Client: The target is a Yersinia enterocolitica protein containing a transposase IS111A/IS1328/IS1533 N-terminal domain. Its sequence is: MKVSTLGIDLAKNVFQLHGVGCNGQTVLKKKLTRDKFLPFLMQLEPCLIGMEACASSHHFARVLRQYGHEVKLIPPQYVKPYVKR

The starting nanobody, numbered sequentially along its chain, is: EVQLVESGGGVVQPGGSLRLSCAASGFTVSNAVLYWYRQAAGIERELIASIGAEGFLIYADSVKGRFTISRDNSENTMYLQMNSLRAEDTGLYYCVKRGSPKDRRSDDDRFQHWGQGTLVTVSS

Co-folded model of the target and the binder:
């Protein structure tokens, strides 16, 4: 299933992913550890990724952009409920 | 045109080593995002190693510490060094190139280029 937009909630060692398709339907929900997070995203077709802006998210954004993803770092007050803890 | 040709597969005993090669043409390995996948009988293809354009490395947990991905820019070739091989490492090993972000289109086939695969058999 093709993901158009992916929301990622970053916790210390756990990543919550919520992906929607082009018509807004949920096509992906995953909870991944750090070790599985990047390998998963590196296999995913390029899409729009939203993450809460914080110290660690800048590192991930840099890596994900190398793999073609369009990454937006969003202030916490604007983060939609794409992902829940 | 992008071409990927794997070689180096064969039959080896448990605990042995093999080095797989992926000769590339139509692009420069130094600038590419490259993968090794494997497919065992009756199982979906599994990503086992990745090297990013700037050299960022990822390994599957099942091969971490035993396998090493690398590339030789002068020979335009990617390698997979496989040590301490186990029976569960048996499968068809594919070299894969990720498509460029600039080539993003509705045609998803243009985002990955696959080699034909090289067979690795680890028999006890």
């Amino acid at each position: 299933m093709k993901v158009s937009t992916l929301g990622i909630d970053l916790a210390k060692n756990v990543f919550q992913l919520h992906g929607v398709g082009c018509n807004g339907q949920t096509v992906l929900k995953k909870k991944l550890t750090r070790d599985k997070f990047l390998p998963f995203l590196m296999q995913l077709e390029p899409c729009l990724i939203g993450m809460e802006a914080c110290a660690s998210s800048h590192h991930f954004a840099r890596v994900l952009r190398q793999y073609g993803h369009e990454v937006k770092l969003i202030p916490p007050q604007y983060v939609k409920p794409y992902v829940k803890r | 045109e992008v071409q990927l040709v794997e070689s180096g597969g064969g039959v080896v005993q448990p605990g042995g080593s093999l080095r797989l090669s992926c000769a590339a043409s139509g692009f420069t390995v130094s600038n590419a995002v490259l993968y090794w996948y494997r497919q065992a009988a009756g199982i979906e293809r599994e990503l086992i190693a990745s090297i990013g354009a700037e050299g960022f490395l990822i390994y599957a947990d099942s091969v971490k510490g035993r396998f090493t991905i690398s590339r030789d820019n002068s020979e335009n070739t990617m390698y997979l060094q496989m040590n301490s091989l186990r029976a569960e490492d048996t499968g068809l090993y594919y070299c894969v190139k990720r498509g460029s972000p600039k080539d993003r289109r509705s045609d998803d086939d243009r985002f990955q280029h696959w080699g034909q695969g090289t067979l690795v058999t680890v028999s006890s």

How does it sit?

Consultant: All structures and binding effects here come from evaluating computer-built interfaces, not from measurement. The nanobody covers a largely helical patch. Its CDR3 residue R98 hydrogen-bonds to the target backbone at M42, L44 and Y67. In CDR1, Y35 bonds to the backbone of target M42, and V33 rests against target Y67.

In CDR2, S50 bonds to target Y67, while F56 and I58 together cover target L38, P39, M42 and V63. Framework residues Y37 and L47 meet target Q43.

Client: What happens with G52→T + R98→F in the nanobody?

Consultant: This mutant underperforms in silico. Phenylalanine cannot donate arginine's hydrogen bonds to the target backbone, and threonine adds bulk where G52 grazes target Y67. No reliable pose emerges, so both explanations are inferences.

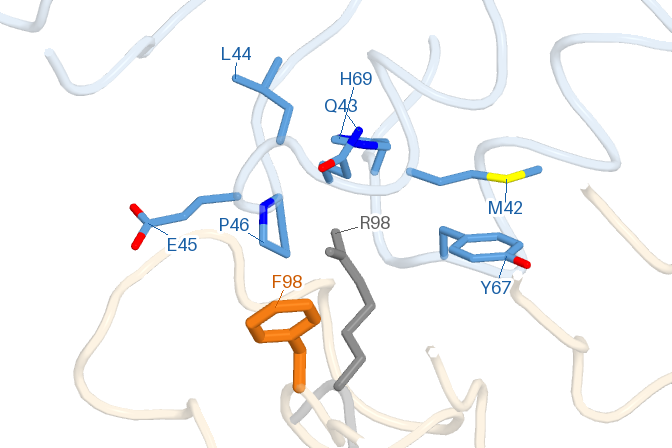
R98→F overlaid on the earlier pose near target M42, L44 and Y67, with the old side chain gray, the new one orange and target residues blue. Only one of the repeated predictions is pictured each time, with dashes for its possible hydrogen bonds; the text goes by what most predictions agree on, which may be fewer bonds.

Client: And R98→F + D108→H?

Consultant: The pair is predicted to diminish binding. Binder D108 has no lasting target contact, which makes the loss of R98's bonds the likelier cause, although the mutant cannot be placed with confidence.

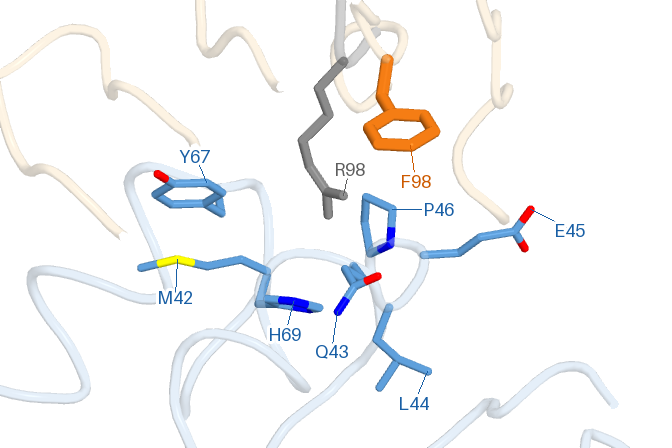
R98→F on the earlier pose, beside target M42, L44 and Y67.

Client: How about I58→K + R98→K + D108→G?

Consultant: That is computed to be unfavorable, and its pose is uncertain. Lysine keeps the charge at 98 but lacks arginine's broad, flat hydrogen-bonding group. At 58, it brings charge to a nonpolar contact with target L38, P39 and M42. Either could hurt.

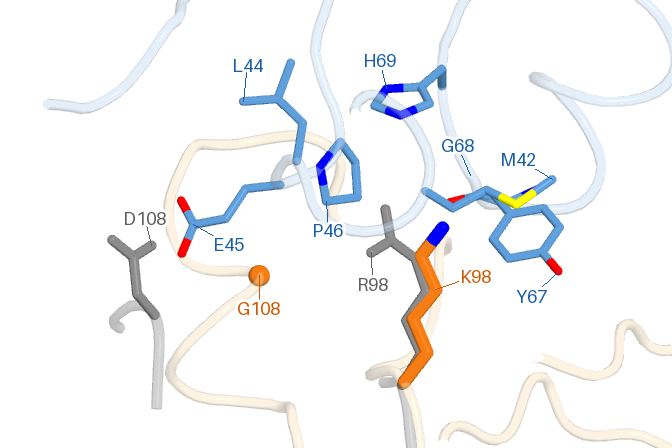
R98→K + D108→G on the earlier pose, with target M42, L44, E45 and Y67.

Client: What does E54→G + R98→P do?

Consultant: It underperforms in silico. Glycine removes the side chain that leans on target Q66, while proline gives up R98's bonding group and constrains the backbone. The new contacts are unresolved.

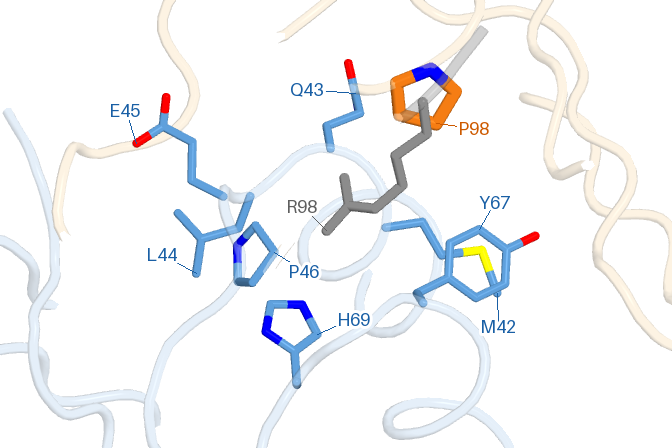
R98→P on the earlier pose, near target M42, L44 and Y67.

Client: And V33→I + G52→K + R98→K?

Consultant: These changes are predicted to diminish binding. Larger residues at 33 and 52 may crowd target Y67, and lysine may again fail to reproduce arginine's bonds. There is no dependable pose to check either idea.

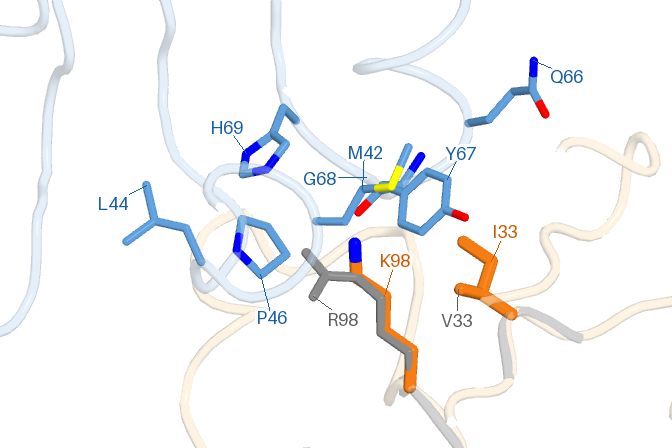
R98→K + V33→I on the earlier pose, with target M42, L44, Q66 and Y67.

Client: What about Y35→F + E54→S?

Consultant: This mutant is computed to be unfavorable. Phenylalanine keeps Y35's ring but lacks the hydroxyl that bonds to the backbone of target M42. Serine offers less surface to target Q66. The placement is uncertain, and neither change can be singled out.

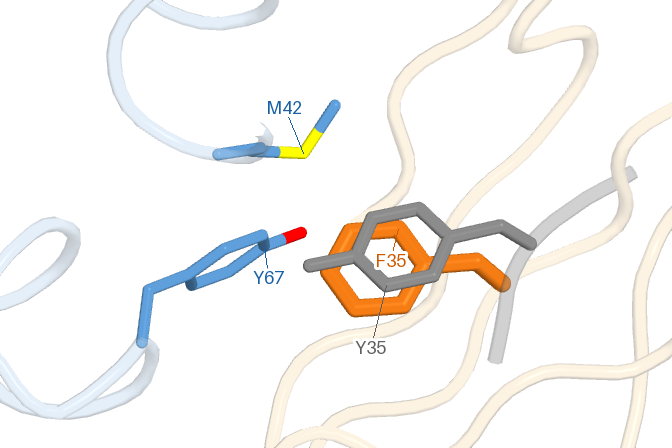
Y35→F beside target M42 and Y67.

Client: How does E54→R + R98→L fare?

Consultant: In silico, it underperforms and finds no clear pose. The charge reverses beside target Q66, and leucine's nonpolar side chain cannot satisfy the target backbone groups that R98 engages.

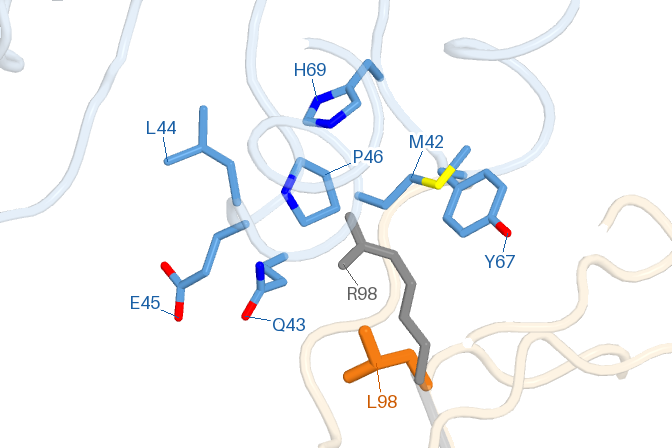
R98→L on the earlier pose, near target M42, L44 and Y67.

Client: And I58→S + D108→H + F111→T?

Consultant: Together they are predicted to diminish binding. Small, polar serine probably covers target L38, P39 and M42 less well than isoleucine. Binder F111 only brushes target E45, but without a trustworthy pose, losing that ring cannot be dismissed.

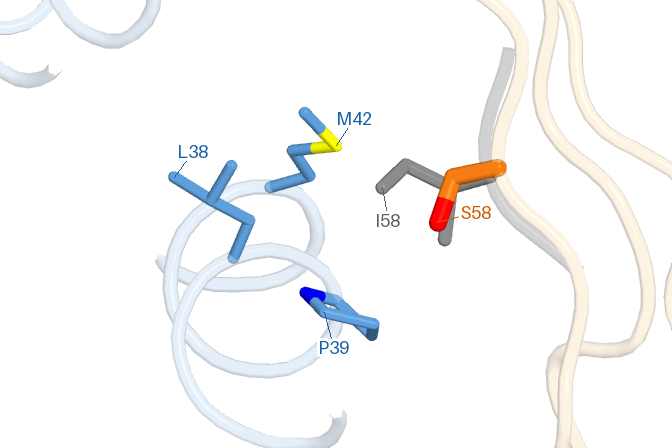
I58→S on the earlier pose, against target L38, P39 and M42.

Client: What comes of V33→D + R98→Q?

Consultant: The combination is computed to be unfavorable. Aspartate would put a charge against the ring of target Y67. Glutamine can hydrogen-bond, but it is neutral and shorter than arginine, so it may not span the same backbone groups. Where the mutant sits is unclear.

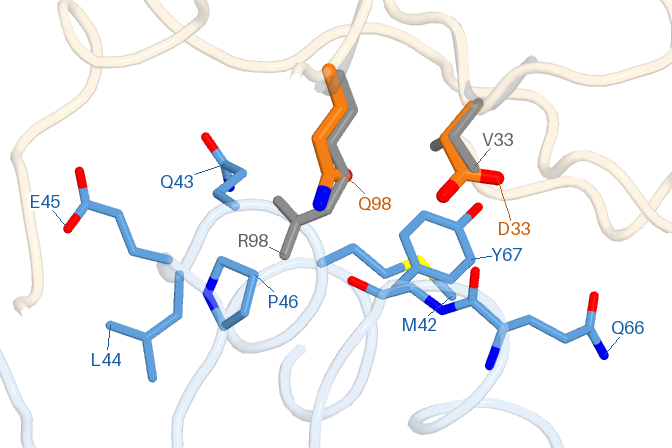
R98→Q + V33→D on the earlier pose, with target M42, L44, Q66 and Y67.

Client: And S50→Y + D108→R?

Consultant: That pair underperforms in silico, with no settled pose. The small hydroxyl-bearing S50 bonds to target Y67, and tyrosine may be too large for that space. The charge reversal at 108 could also matter indirectly.

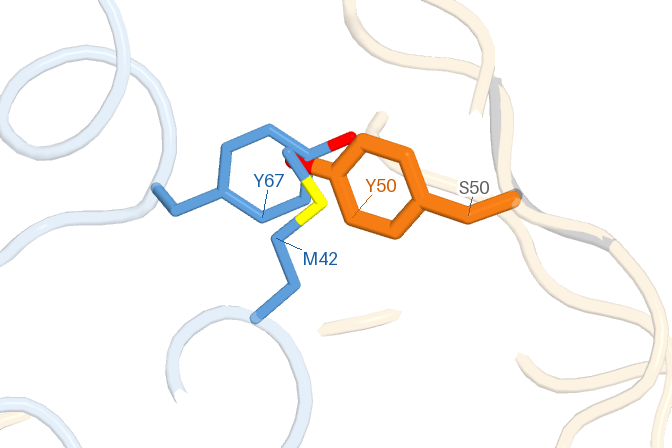
S50→Y on the earlier pose, beside target M42 and Y67.

Client: What about I51→L + D108→A?

Consultant: It is predicted to diminish binding. Binder I51 hardly reaches target Y67, D108 has no steady partner, and the mutant's pose is unresolved. The contacts do not explain this result.

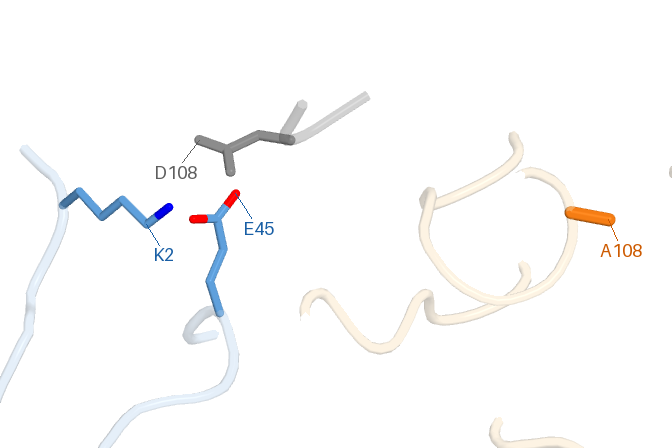
D108→A on the earlier pose, with target K2 and E45.

Client: How does Y35→R + G52→T + R98→H do?

Consultant: It is computed to be unfavorable and cannot be placed reliably. Y35 and R98, which both bond to the backbone of target M42, are replaced together. Histidine may lack the reach at 98, and threonine may crowd target Y67.

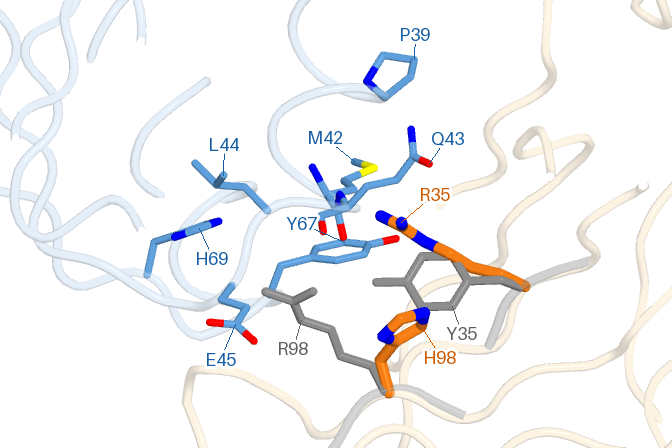
R98→H + Y35→R on the earlier pose, near target M42, Q43, L44 and Y67.

Client: And E54→R + R98→L + D108→G?

Consultant: This underperforms in silico, so the starting sequence remains the working design. Adding glycine at 108 does not rescue the earlier pair or restore a clear pose, plausibly because R98's bonds are still missing.

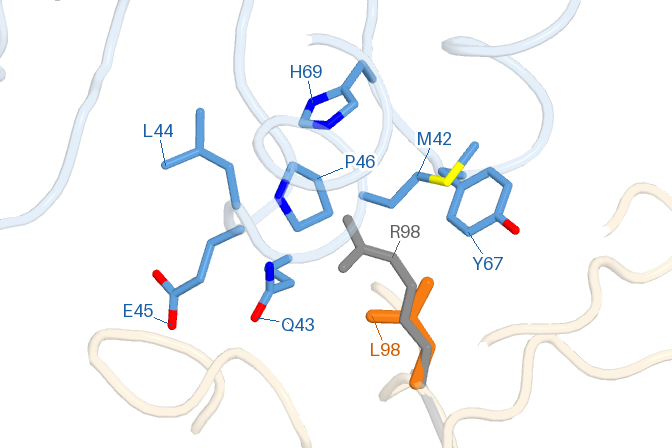
R98→L on the earlier pose, among target M42, L44, P46 and Y67.

Client: What about A53→S + G99→N + Q112→L?

Consultant: This mutant outperforms the start in silico and becomes the working design. Where A53 only grazes target Q66, S53 forms a backbone hydrogen bond with it. Binder E54 also gains a backbone bond to Q66, and Y35 now lies against target Y67.

Positions 99 and 112 have no lasting target contact before or after. Better seating of CDR2 is therefore a reasonable inference, but serine cannot take sole credit, since the CDR3 changes could act through loop shape.

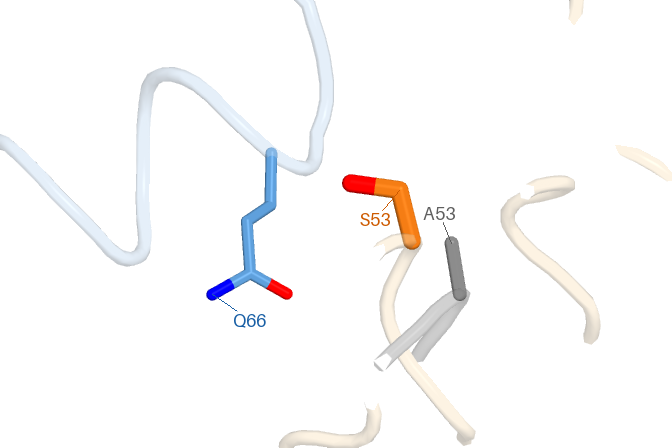
A53→S beside target Q66.

Client: On that design, what does V33→M + E54→L do?

Consultant: It is predicted to diminish binding sharply. In the working design, E54 forms a salt bridge with target R62, besides touching and backbone-bonding to target Q66. Leucine cannot make that salt bridge, and methionine may be too long for valine's place against target Y67. No convincing pose remains to distinguish these effects.

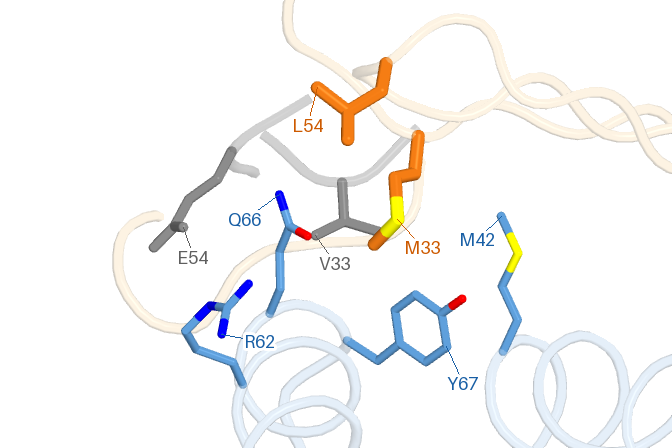
V33→M + E54→L with target M42, R62, Q66 and Y67.

Client: And S50→R + S53→N?

Consultant: That is computed to be strongly unfavorable, with the new contacts unresolved. S50 both touches and bonds to target Y67, and arginine, like tyrosine earlier, probably overfills the space. Asparagine at 53 might also disturb the backbone bond to target Q66.

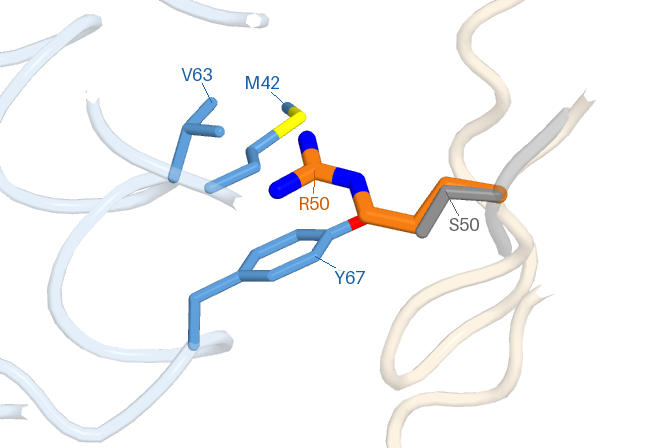
S50→R on the earlier pose, near target M42, V63 and Y67.

Client: How about S30→R + I58→F?

Consultant: It outperforms the working design in silico by a wide margin, and both changes are kept. F58 meets target P39 and M42 just as isoleucine does, but its ring offers a broader face that may suit proline and methionine. Position 30 has no steady target contact with either residue, though its contribution is not isolated.

The neighboring contacts shift too. Binder S53 now bonds to the backbone of target Q66, and binder G55 and F56 gain backbone bonds to that residue. Meanwhile E54 loses its salt bridge with target R62, and F56 leaves target L38, so those contacts appear dispensable here.

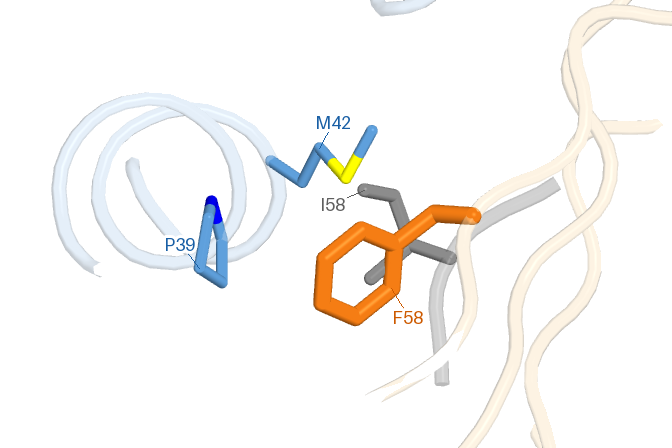
I58→F against target P39 and M42.

Client: Which design is best overall?

Consultant: The one carrying S30→R + A53→S + I58→F + G99→N + Q112→L. It far outperforms the start in silico, with moderate confidence in its predicted interface. Its sequence is: EVQLVESGGGVVQPGGSLRLSCAASGFTVRNAVLYWYRQAAGIERELIASIGSEGFLFYADSVKGRFTISRDNSENTMYLQMNSLRAEDTGLYYCVKRNSPKDRRSDDDRFLHWGQGTLVTVSS

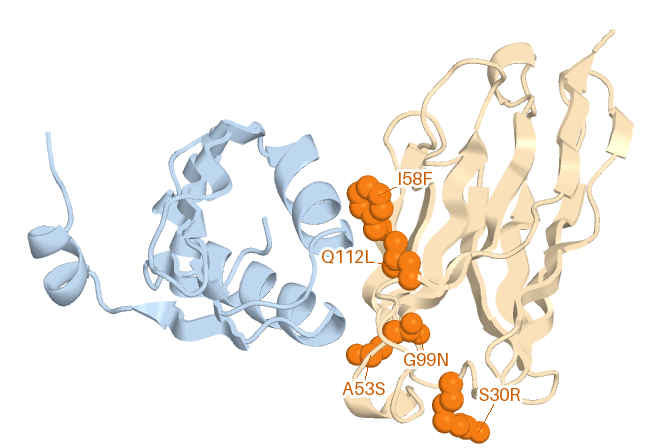
The whole final complex, with the target pale blue, the binder pale orange and side chains that differ from the start as orange spheres.

Client: What does this target want from a binder?

Consultant: The predictions favor hydrogen bonds to exposed target backbone, flanked by nonpolar packing. Arginine at binder position 98 reaches the backbone of target M42, L44 and Y67, supported by tyrosine at 35. Every mutant replacing either does worse, though always alongside other changes.

Around target Y67, they favor compact residues: valine at 33 and serine at 50. Target P39 and M42 suit a hydrophobic residue at 58, phenylalanine in the best design. Binder residues 53 to 56 hydrogen-bond with target Q66, largely through backbone, while the ring of F56 covers target V63. Binder Y37, L47 and F111 pack around target Q43.

The predictions argue against bulk at 50, charged or small polar residues at 58, and charge or extra length at 33. They also caution against treating lysine at 98 or phenylalanine at 35 as safe swaps, since keeping a charge or a ring does not necessarily keep the hydrogen bonds.